Designing a minibinder against a response regulator receiver domain

A protein surface that sets greasy side chains beside charged ones asks two things of a binder. The hydrophobic part must be covered closely enough to exclude water, while any charged group that loses its water needs a polar partner in return. The site considered here, on a response regulator receiver domain-containing protein from Oxalobacteraceae, posed this problem, with leucine, methionine, valine and phenylalanine lying next to several aspartates and a lysine.

The target sequence, which may be one domain of the full protein: MNIPRLVPEEGAALPSRRVLLIDDNDDARDLMGMVLELHGHQVAMAHNGLAGLDRARDFMPEVVFLDLGMPVMDGYETAVGLRGIPGLERVWIVALSGWNDQATLARTRLAGFDYHLTKPANFEIIDNFLYGDWTRLRQ

The starting design, a helical minibinder of 88 residues: DLAYEFFNAILKFADLLRRFQKAKDSGDFNYEEYLKAHEKLYKIIIKEYKKLYKEVESKEQKEKLERIIEIFERRSKEFEKELREARQ

Predicted structure:
Amino acid sequence: MNIPRLVPEEGAALPSRRVLLIDDNDDARDLMGMVLELHGHQVAMAHNGLAGLDRARDFMPEVVFLDLGMPVMDGYETAVGLRGIPGLERVWIVALSGWNDQATLARTRLAGFDYHLTKPANFEIIDNFLYGDWTRLRQ
Amino acid sequence: DLAYEFFNAILKFADLLRRFQKAKDSGDFNYEEYLKAHEKLYKIIIKEYKKLYKEVESKEQKEKLERIIEIFERRSKEFEKELREARQ
């Protein structure tokens, strides 16, 4: 990787994460996936919750970015499904939602999402999350 | 970080496309607001692409950058057309 990364925190190696993107907007999903791949991560993509669950079974993501604005099988149902996949009980599920959506924030906490990012997500925040100490973030 | 401004601008453009899709479906959007946001992002993306392209030495990374910019340029042109067609 010729593109610079943030200096890692004390003693930590810079990990390449397995990232699953679940988003029904093809362009937004593809652009985010390409950005993450360029920055050194392994990326799988799915256009809805059902496809996301199928992909997760063989990809075994470490983190899932899940758009809450999807129709059909909503993001909350998808999060429950991900937790039911053997080996993914503790996967990081990160909600992506619109700016200042208080109803969505309340629902994500109740549904057991681990983290929430307001769109458009700042890449420095995403990068710090992916390279950070996840035990501290679960507090 | 050399790449952060480019990445952020790309993510903001992706969000703009998503927001417009929803606004178009509802019929409630501000044409001038979307036009201005797009023009600003376009300038930033092209500027930062050119800077990043010069600094990246890997052929593989250059190809990935070219692919991102190809997708951006195509969608940018399509967005301008869709915005004009949906104008209030």
């Amino acid at each position: 990787m010729n593109i610079p990364r943030l200096v890692p925190e004390e003693g930590a190696a810079l990990p390449s994460r397995r990232v699953l993107l679940i988003d029904d907007n093809d362009d937004a999903r593809d652009l985010m996936g390409m950005v993450l791949e360029l920055h050194g991560h392994q990326v799988a993509m799915a256009h809805n919750g059902l496809a996301g669950l199928d992909r997760a079974r063989d990809f075994m993501p470490e983190v899932v970015f899940l758009d809450l604005g999807m129709p059909v099988m909503d993001g909350y149902e998808t999060a429950v499904g991900l937790r039911g996949i053997p080996g993914l009980e503790r996967v990081w599920i990160v909600a992506l939602s619109g700016w200042n959506d208080q109803a969505t924030l309340a629902r994500t906490r109740l549904a057991g999402f681990d983290y929430h990012l307001t769109k458009p997500a700042n890449f420095e925040i995403i990068d710090n999350f992916l390279y950070g100490d996840w035990t501290r973030l679960r507090q | 970080d050399l790449a952060y401004e480019f990445f952020n601008a790309i993510l903001k453009f992706a969000d703009l496309l998503r927001r417009f899709q929803k606004a178009k479906d509802s019929g409630d959007f501000n044409y001038e607001e979307y036009l201005k946001a797009h023009e600003k992002l376009y300038k930033i993306i092209i500027k930062e692409y050119k800077k990043l392209y010069k600094e990246v030495e890997s052929k593989e990374q250059k190809e990935k950058l070219e692919r991102i910019i190809e997708i951006f340029e195509r969608r940018s042109k399509e967005f301008e057309k869709e915005l004009r067609e949906a104008r209030q």

All structures and outcomes here were computed, so they reflect predictions about the interface and no measured affinities. In each trial a script mutated the best binder so far, called the reference, and mutations were carried forward only if they improved on it.

Trial 1 combined Asn8→Glu with Gln61→Ile, and predicted binding was far weaker. Binder Asn8 had hydrogen bonded to the backbone of target Phe123, while binder Gln61 had rested against target Leu38. The mutant could not be placed reliably on the target. Glutamate lacks asparagine's hydrogen bond donor, which may have mattered, but either mutation could have been responsible.

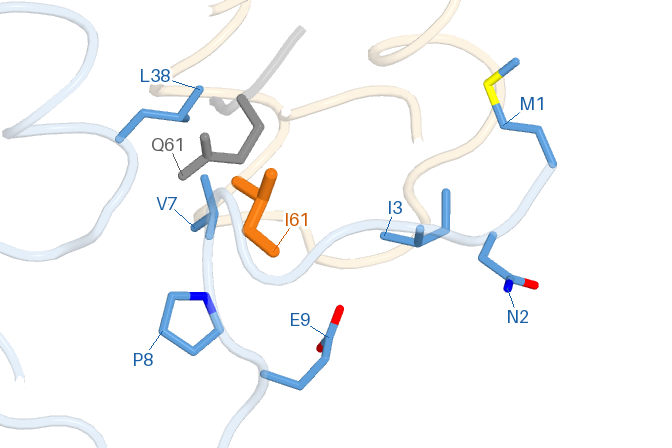
Gln61→Ile, with the old side chain in gray, the new one in orange, and target residues including Ile3 and Leu38 in blue. Each close-up shows one of several predicted models, with close polar atoms joined by dashes; only those that persist from model to model count as bonds in the text.

Trial 2 made Leu17→Met and Arg75→Lys, with a negative predicted effect. Both new residues still touched target Asp27, and the lysine kept the salt bridge to it while also reaching target Leu31. However, binder Glu78 now sat near that aspartate. Repulsion between the acids is a possible explanation, though it cannot be assigned to one mutation.

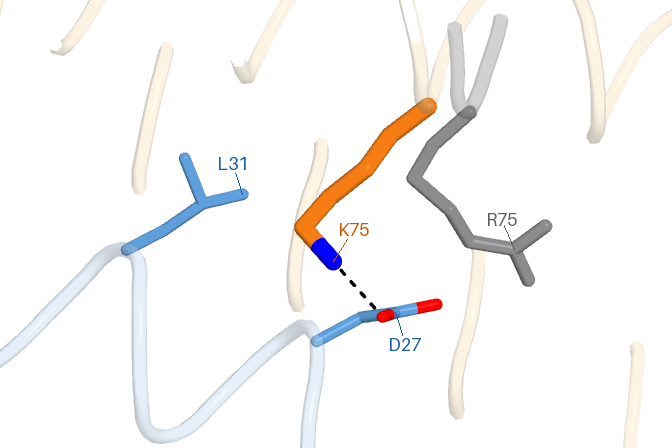
Arg75→Lys beside target Asp27 and Leu31.

In trial 3, Val56→Ser gave much lower predicted affinity. The valine, in a binder loop, had leaned on target Ile3, whereas the small, polar serine found no lasting partner. Binder Arg67 also left target Met34. These losses apparently outweighed a new salt bridge from binder Arg75 to target Asp30.

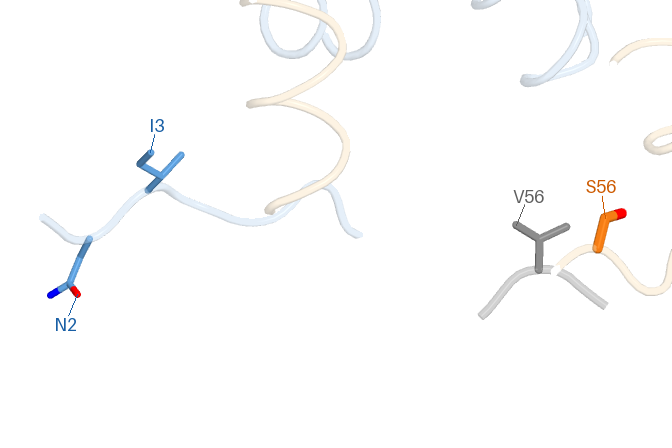
Val56→Ser with target Asn2 and Ile3.

Trial 4 introduced Ala14→Met, which was predicted to diminish binding sharply. The alanine's methyl group, on the binder's first helix, had been tucked against target Ala28 and Leu31. Methionine may have fitted that spot poorly, but no dependable model of the complex emerged to show how.

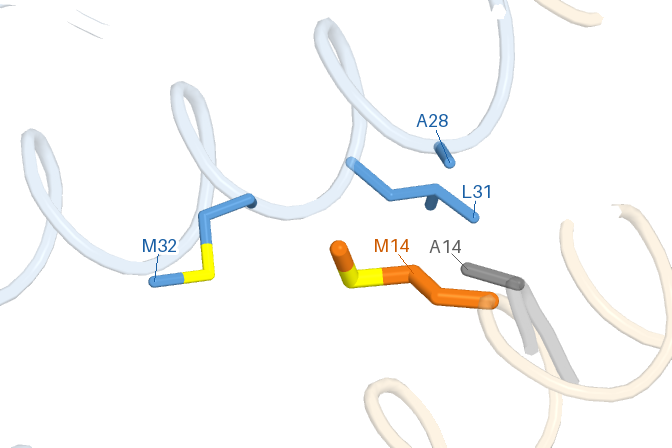
Ala14→Met near target Ala28, Leu31 and Met32.

With Ile10→Val in trial 5, predicted binding was essentially unchanged. Valine is a carbon shorter but similarly branched, and it met the same target residues, Leu31 and Val35. Either side chain seemed adequate for this hydrophobic contact on the first helix, and the reference kept its isoleucine.

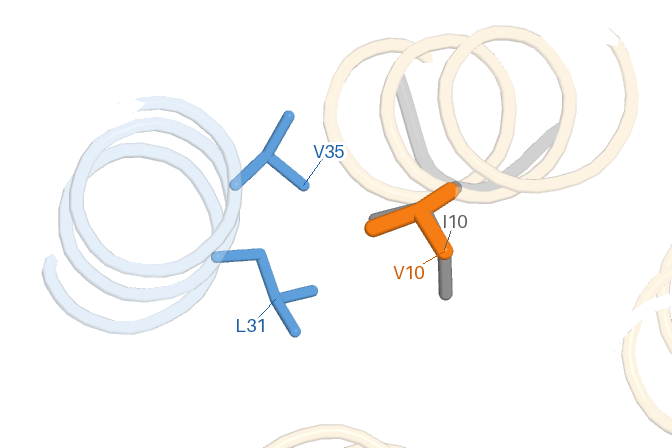
Ile10→Val with target Leu31 and Val35.

Trial 6, Leu65→Glu, had a neutral predicted effect. On the binder's third helix, the leucine had only grazed target Leu38, and the glutamate lay more fully against it. Burying a charge is usually costly, so the tolerance suggests that the acidic tip could still reach water.

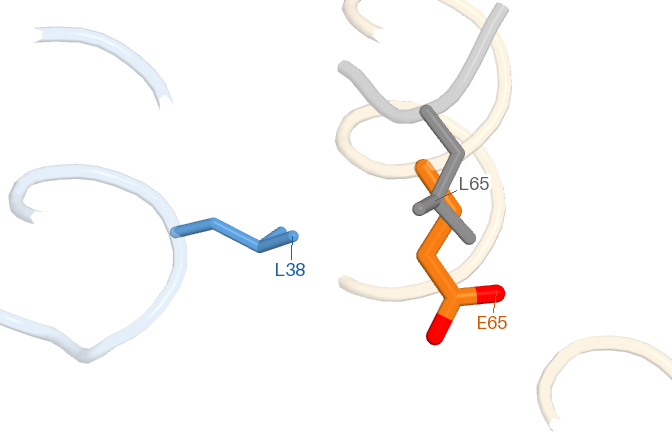
Leu65→Glu next to target Leu38.

After Leu11→Tyr in trial 7, the design was predicted to bind far more weakly. The leucine had projected from the first helix onto target Met32 and Phe123, in the middle of the hydrophobic surface. The mutant's position on the target was uncertain, but a bigger, rigid ring ending in a hydroxyl plausibly suited that space less well.

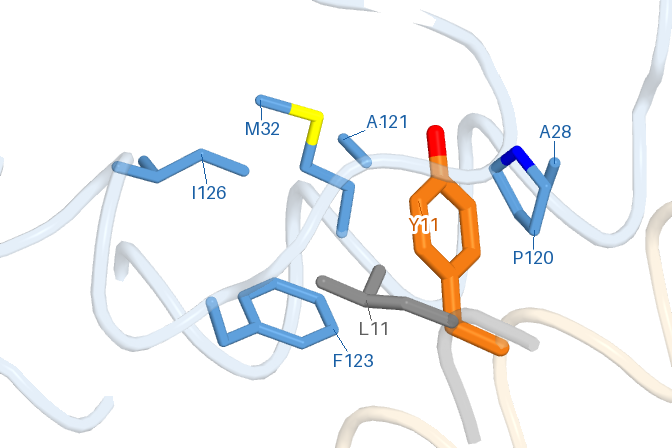
Leu11→Tyr among target residues including Met32, Ala121 and Phe123.

Trial 8 made Leu52→Tyr, and predicted binding was stronger. Neither residue at this position on the second helix held a steady contact with the target, but the binder shifted its seating. Binder Tyr42 now touched and hydrogen bonded to target Asp27, and binder Ile45 met target Leu31. Meanwhile, binder Phe13 left that leucine, and binder Arg67 and Ile71 left target Met34. The benefit was presumably indirect, perhaps arising from altered helix packing. This design became the reference.

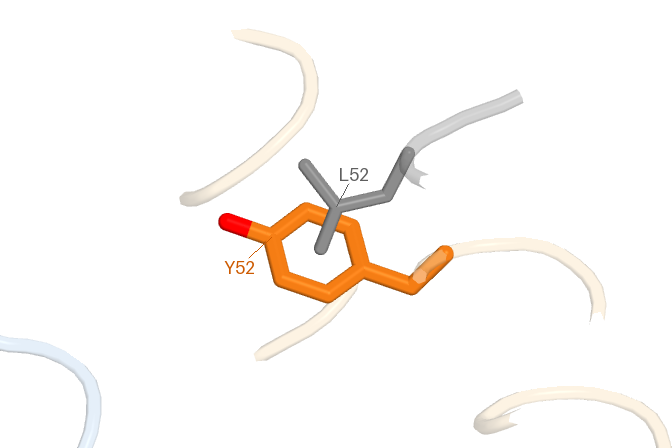
Leu52→Tyr, with no target residue near enough to be drawn.

Trial 9 added Tyr4→Phe and Lys12→Glu to the Tyr52 design, and predicted affinity was lower. Phenylalanine preserved the ring's contacts with target Phe123, Glu124 and Asp127 but had no hydroxyl to hydrogen bond to the aspartate. The glutamate lay against target Pro120, which the lysine had only brushed. Binder Tyr42 and Ile45 also lost their recent contacts. The missing hydroxyl is a reasonable suspect, although it was never tested alone.

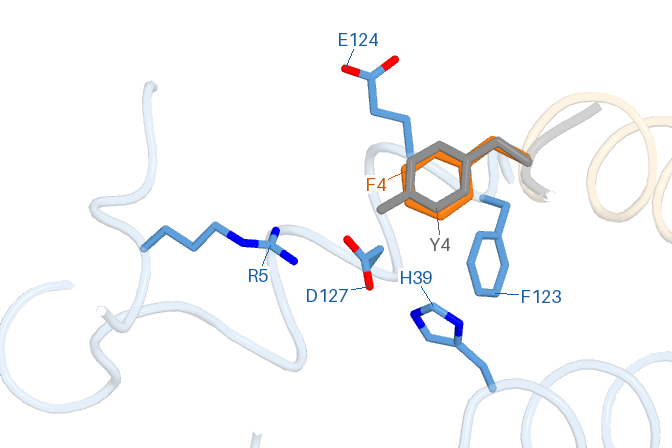
Tyr4→Phe with target residues including Phe123, Glu124 and Asp127.

In trial 10, Ala14→Val had a strongly negative predicted effect. Valine touched target Ala28 and Leu31 just as alanine had, but binder Ile10 lost target Val35 and binder Tyr42 lost target Asp27. A side chain branching so near the backbone may have nudged the helix out of place, and new contacts along the third helix did not compensate.

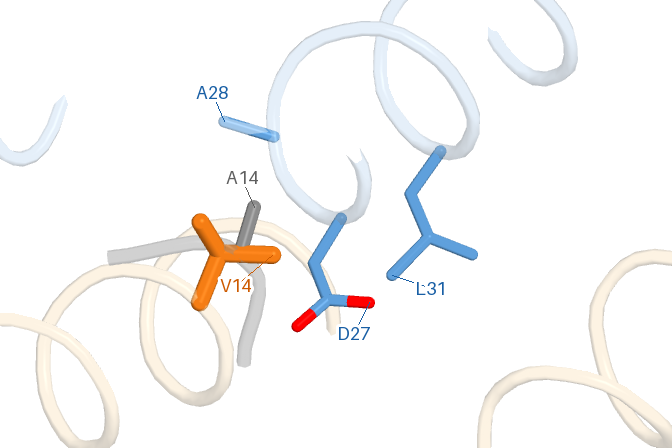
Ala14→Val beside target Asp27, Ala28 and Leu31.

Trial 11 made Leu17→Ala, and predicted binding was much weaker. Leucine had extended from the first helix to target Asp27, which alanine could scarcely reach. Other contacts rearranged: binder Arg18 gained a salt bridge to target Asp24, while binder Ile10 and Ala14 came away from target Val35 and Leu31, respectively. The leucine's bulk probably helped seat the helix.

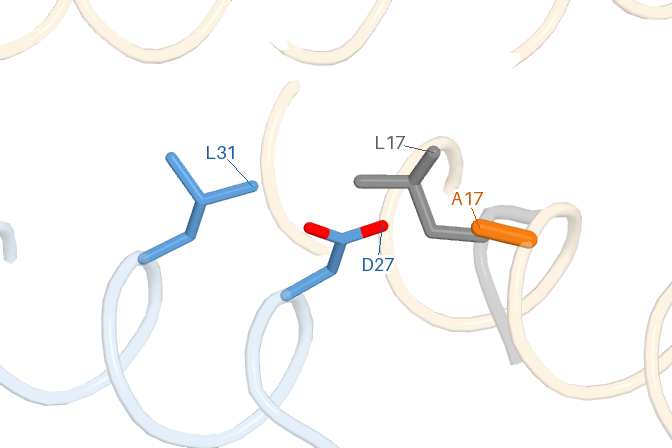
Leu17→Ala with target Asp27 and Leu31.

Phe7→Met, in trial 12, left predicted affinity about level. The methionine covered the same target residues as the ring, namely Val35, Leu38, His39 and Phe123, and binder Ile71 regained target Met34. Hydrophobic bulk therefore seemed sufficient at this first-helix position, even without an aromatic ring. The reference retained phenylalanine.

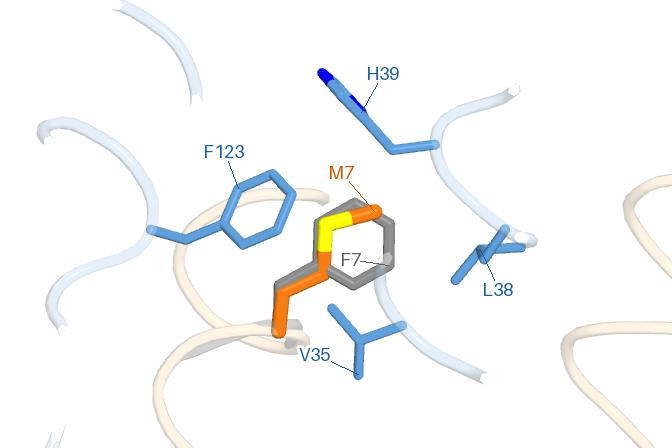
Phe7→Met amid target Val35, Leu38, His39 and Phe123.

Trial 13 introduced Phe6→Leu, and the design was predicted to bind more weakly. The phenylalanine had made only glancing contact with target Leu38, and the leucine had no regular partner on the target. Binder Ile71 again picked up target Met34. These small differences do not readily explain the result.

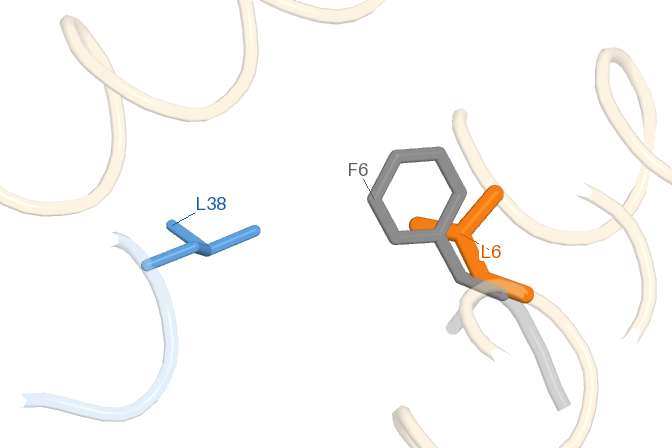
Phe6→Leu near target Leu38.

In trial 14, Ala14→Tyr made no appreciable difference to predicted binding. The binder moved, and the tyrosine reached target Asp27 as well as Ala28 and Leu31. Binder Asn8 gained a hydrogen bond to target Asn122, while binder Phe7 lost target Leu38 and His39. A large residue could evidently be accommodated here in a different pose, with gains and losses that seemed to cancel. The reference kept alanine.

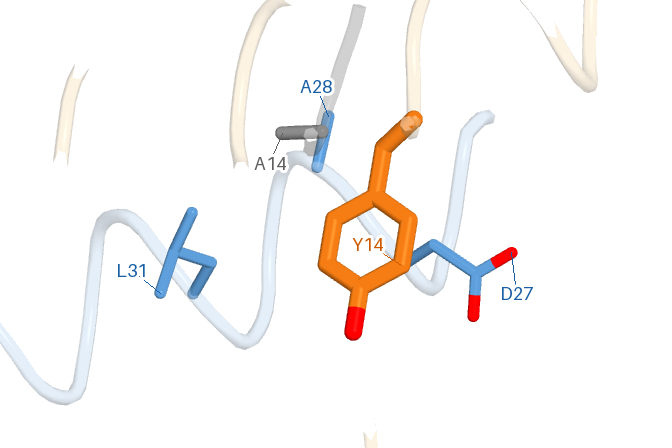
Ala14→Tyr with target Asp27, Ala28 and Leu31.

Trial 15 made Ala14→Met again, now with Tyr52 present, and predicted affinity was far lower. The methionine kept alanine's contacts with target Ala28 and Leu31 and extended to target Met32. Binder Leu11 lost its own contact with that residue and met target Ile126 instead. This suggests that the longer side chain displaced a well-placed neighbor.

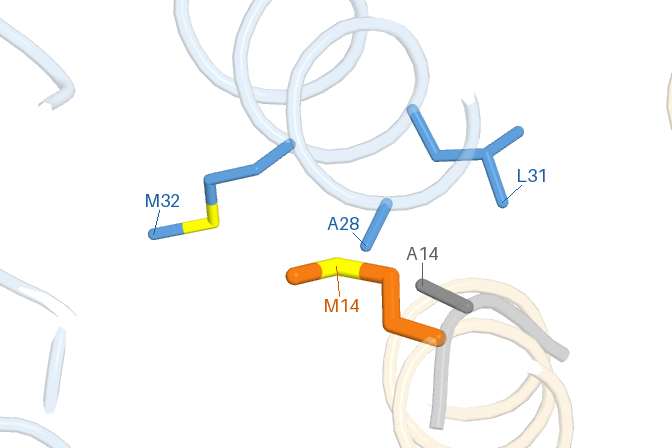
Ala14→Met alongside target Ala28, Leu31 and Met32.

Trial 16 paired Tyr4→His with Leu17→Lys and was predicted to diminish binding greatly. Where the leucine had touched target Asp27, the lysine formed salt bridges with target Asp24 and Asp67 in a shifted pose. The histidine held none of the tyrosine's contacts with target Phe123, Glu124 and Asp127, and binder Phe7 left target Val35, Leu38 and His39. Whichever mutation drove the move, the new charge pairs appeared to be a poor exchange for the lost packing.

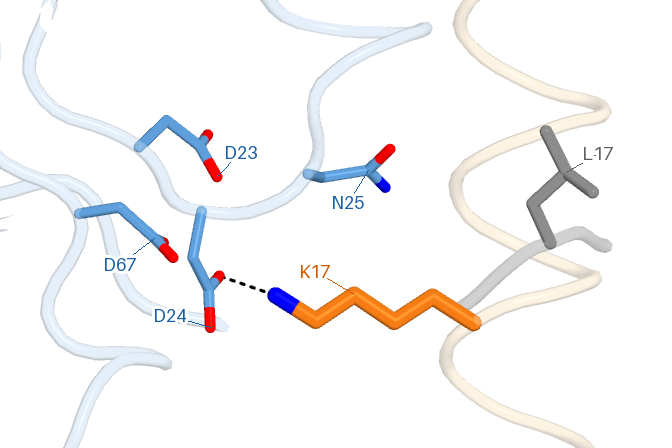
Leu17→Lys, with the old binder laid onto the new pose, near target Asp23, Asp24, Asn25 and Asp67.

Trial 17 paired Arg18→His with Arg75→Ala and was predicted to boost binding. Binder Arg18, on the first helix, had formed salt bridges with target Asp23 and Asp67, but also lay near the positive charge of target Lys119. Histidine, smaller and usually neutral, hydrogen bonded to both Asp23 and Lys119 of the target. On the third helix, binder Arg75 had paired with target Asp27 and Asp30, and the alanine simply rested against the former. Relief of charge repulsion at binder position 18 is a plausible reason for the gain, though neither mutation was tested separately. Both joined Tyr52 in the new reference.

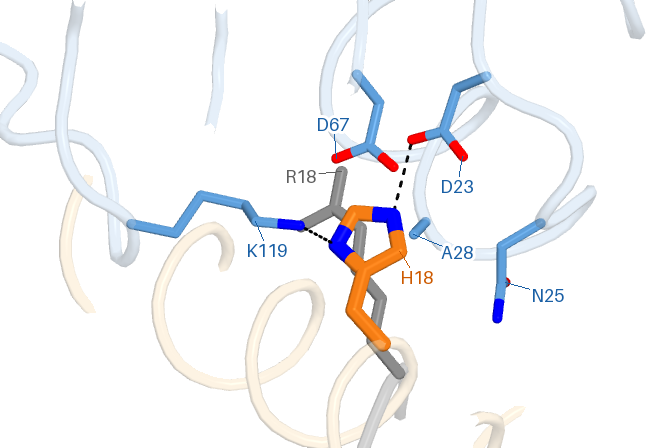
Arg18→His with target Asp23, Asn25, Ala28, Asp67 and Lys119.

In trial 18, Leu65→Val left predicted binding much as it was, and it was not adopted. The valine settled against target Leu38, which the leucine had only skimmed. As with glutamate earlier, fuller contact from this position brought no clear advantage.

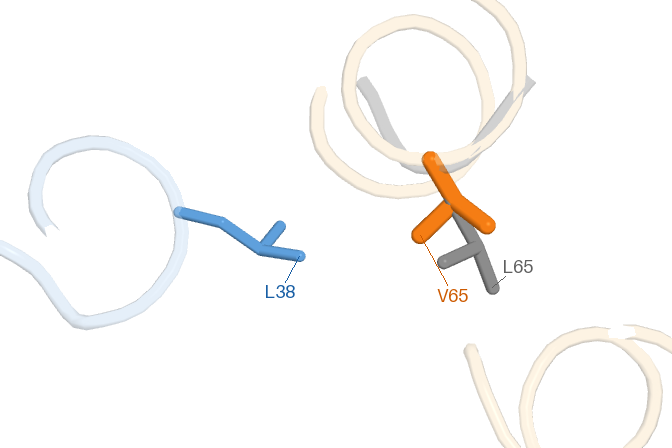
Leu65→Val beside target Leu38.

Trial 19 combined Leu11→Ala and Asp15→Ile, with a large negative predicted effect. The leucine had lain against target Met32, Ala121 and Phe123, whereas alanine hardly reached the first two and lost the phenylalanine. The aspartate had touched target Lys119 and Pro120, and isoleucine met target Ala121 instead. Emptying a hydrophobic space and removing an acid from beside a lysine could both have contributed.

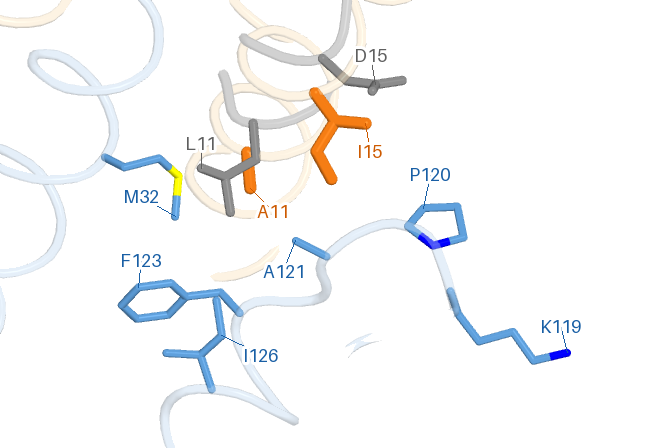
Leu11→Ala and Asp15→Ile with target residues including Met32, Lys119, Pro120, Ala121 and Phe123.

The best design overall came from trial 17 and carried Leu52→Tyr, Arg18→His and Arg75→Ala. It was predicted to bind far more tightly than the starting design, and its interface was modelled with confidence.

Its sequence: DLAYEFFNAILKFADLLHRFQKAKDSGDFNYEEYLKAHEKLYKIIIKEYKKYYKEVESKEQKEKLERIIEIFERASKEFEKELREARQ

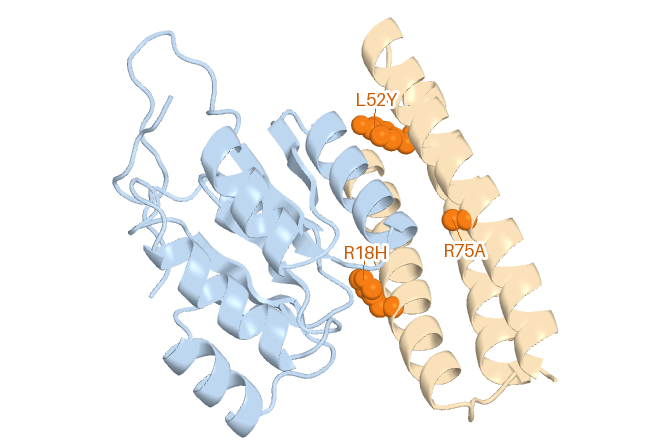
The whole final complex, with the target in pale blue, the binder in pale orange, and side chains that differ from the start as orange spheres.

For this target, the predictions favored a binder whose first helix carried most of the interface, with its third helix covering target Met34 and Leu38. Binder position 7 suited a large hydrophobic residue, either phenylalanine or methionine, and position 10 accepted isoleucine or valine. Leucine did best at binder position 11, against target Met32 and Phe123, and at position 17, against target Asp27 and Ala28. Alanine was the safest choice at binder position 14, where valine and methionine were strongly disfavored and tyrosine only broke even in a shifted pose.

Around that core, the predictions favored matched polar partners: binder Tyr4 for target Asp127, binder Asn8 for the backbone of target Phe123, and binder Asp15 beside target Lys119. They also preferred histidine at binder position 18, between target Asp23 and Lys119, together with alanine at position 75. All of these preferences rest on paired mutations, so their individual weights are uncertain. Away from the core, binder Tyr52 helped without steadily touching the target, while position 65 was tolerant. The changes to avoid, on these predictions, were swapping binder Phe6 for leucine or Val56 for serine, trimming the first helix's interface leucines to alanine, and gaining salt bridges at the expense of hydrophobic packing.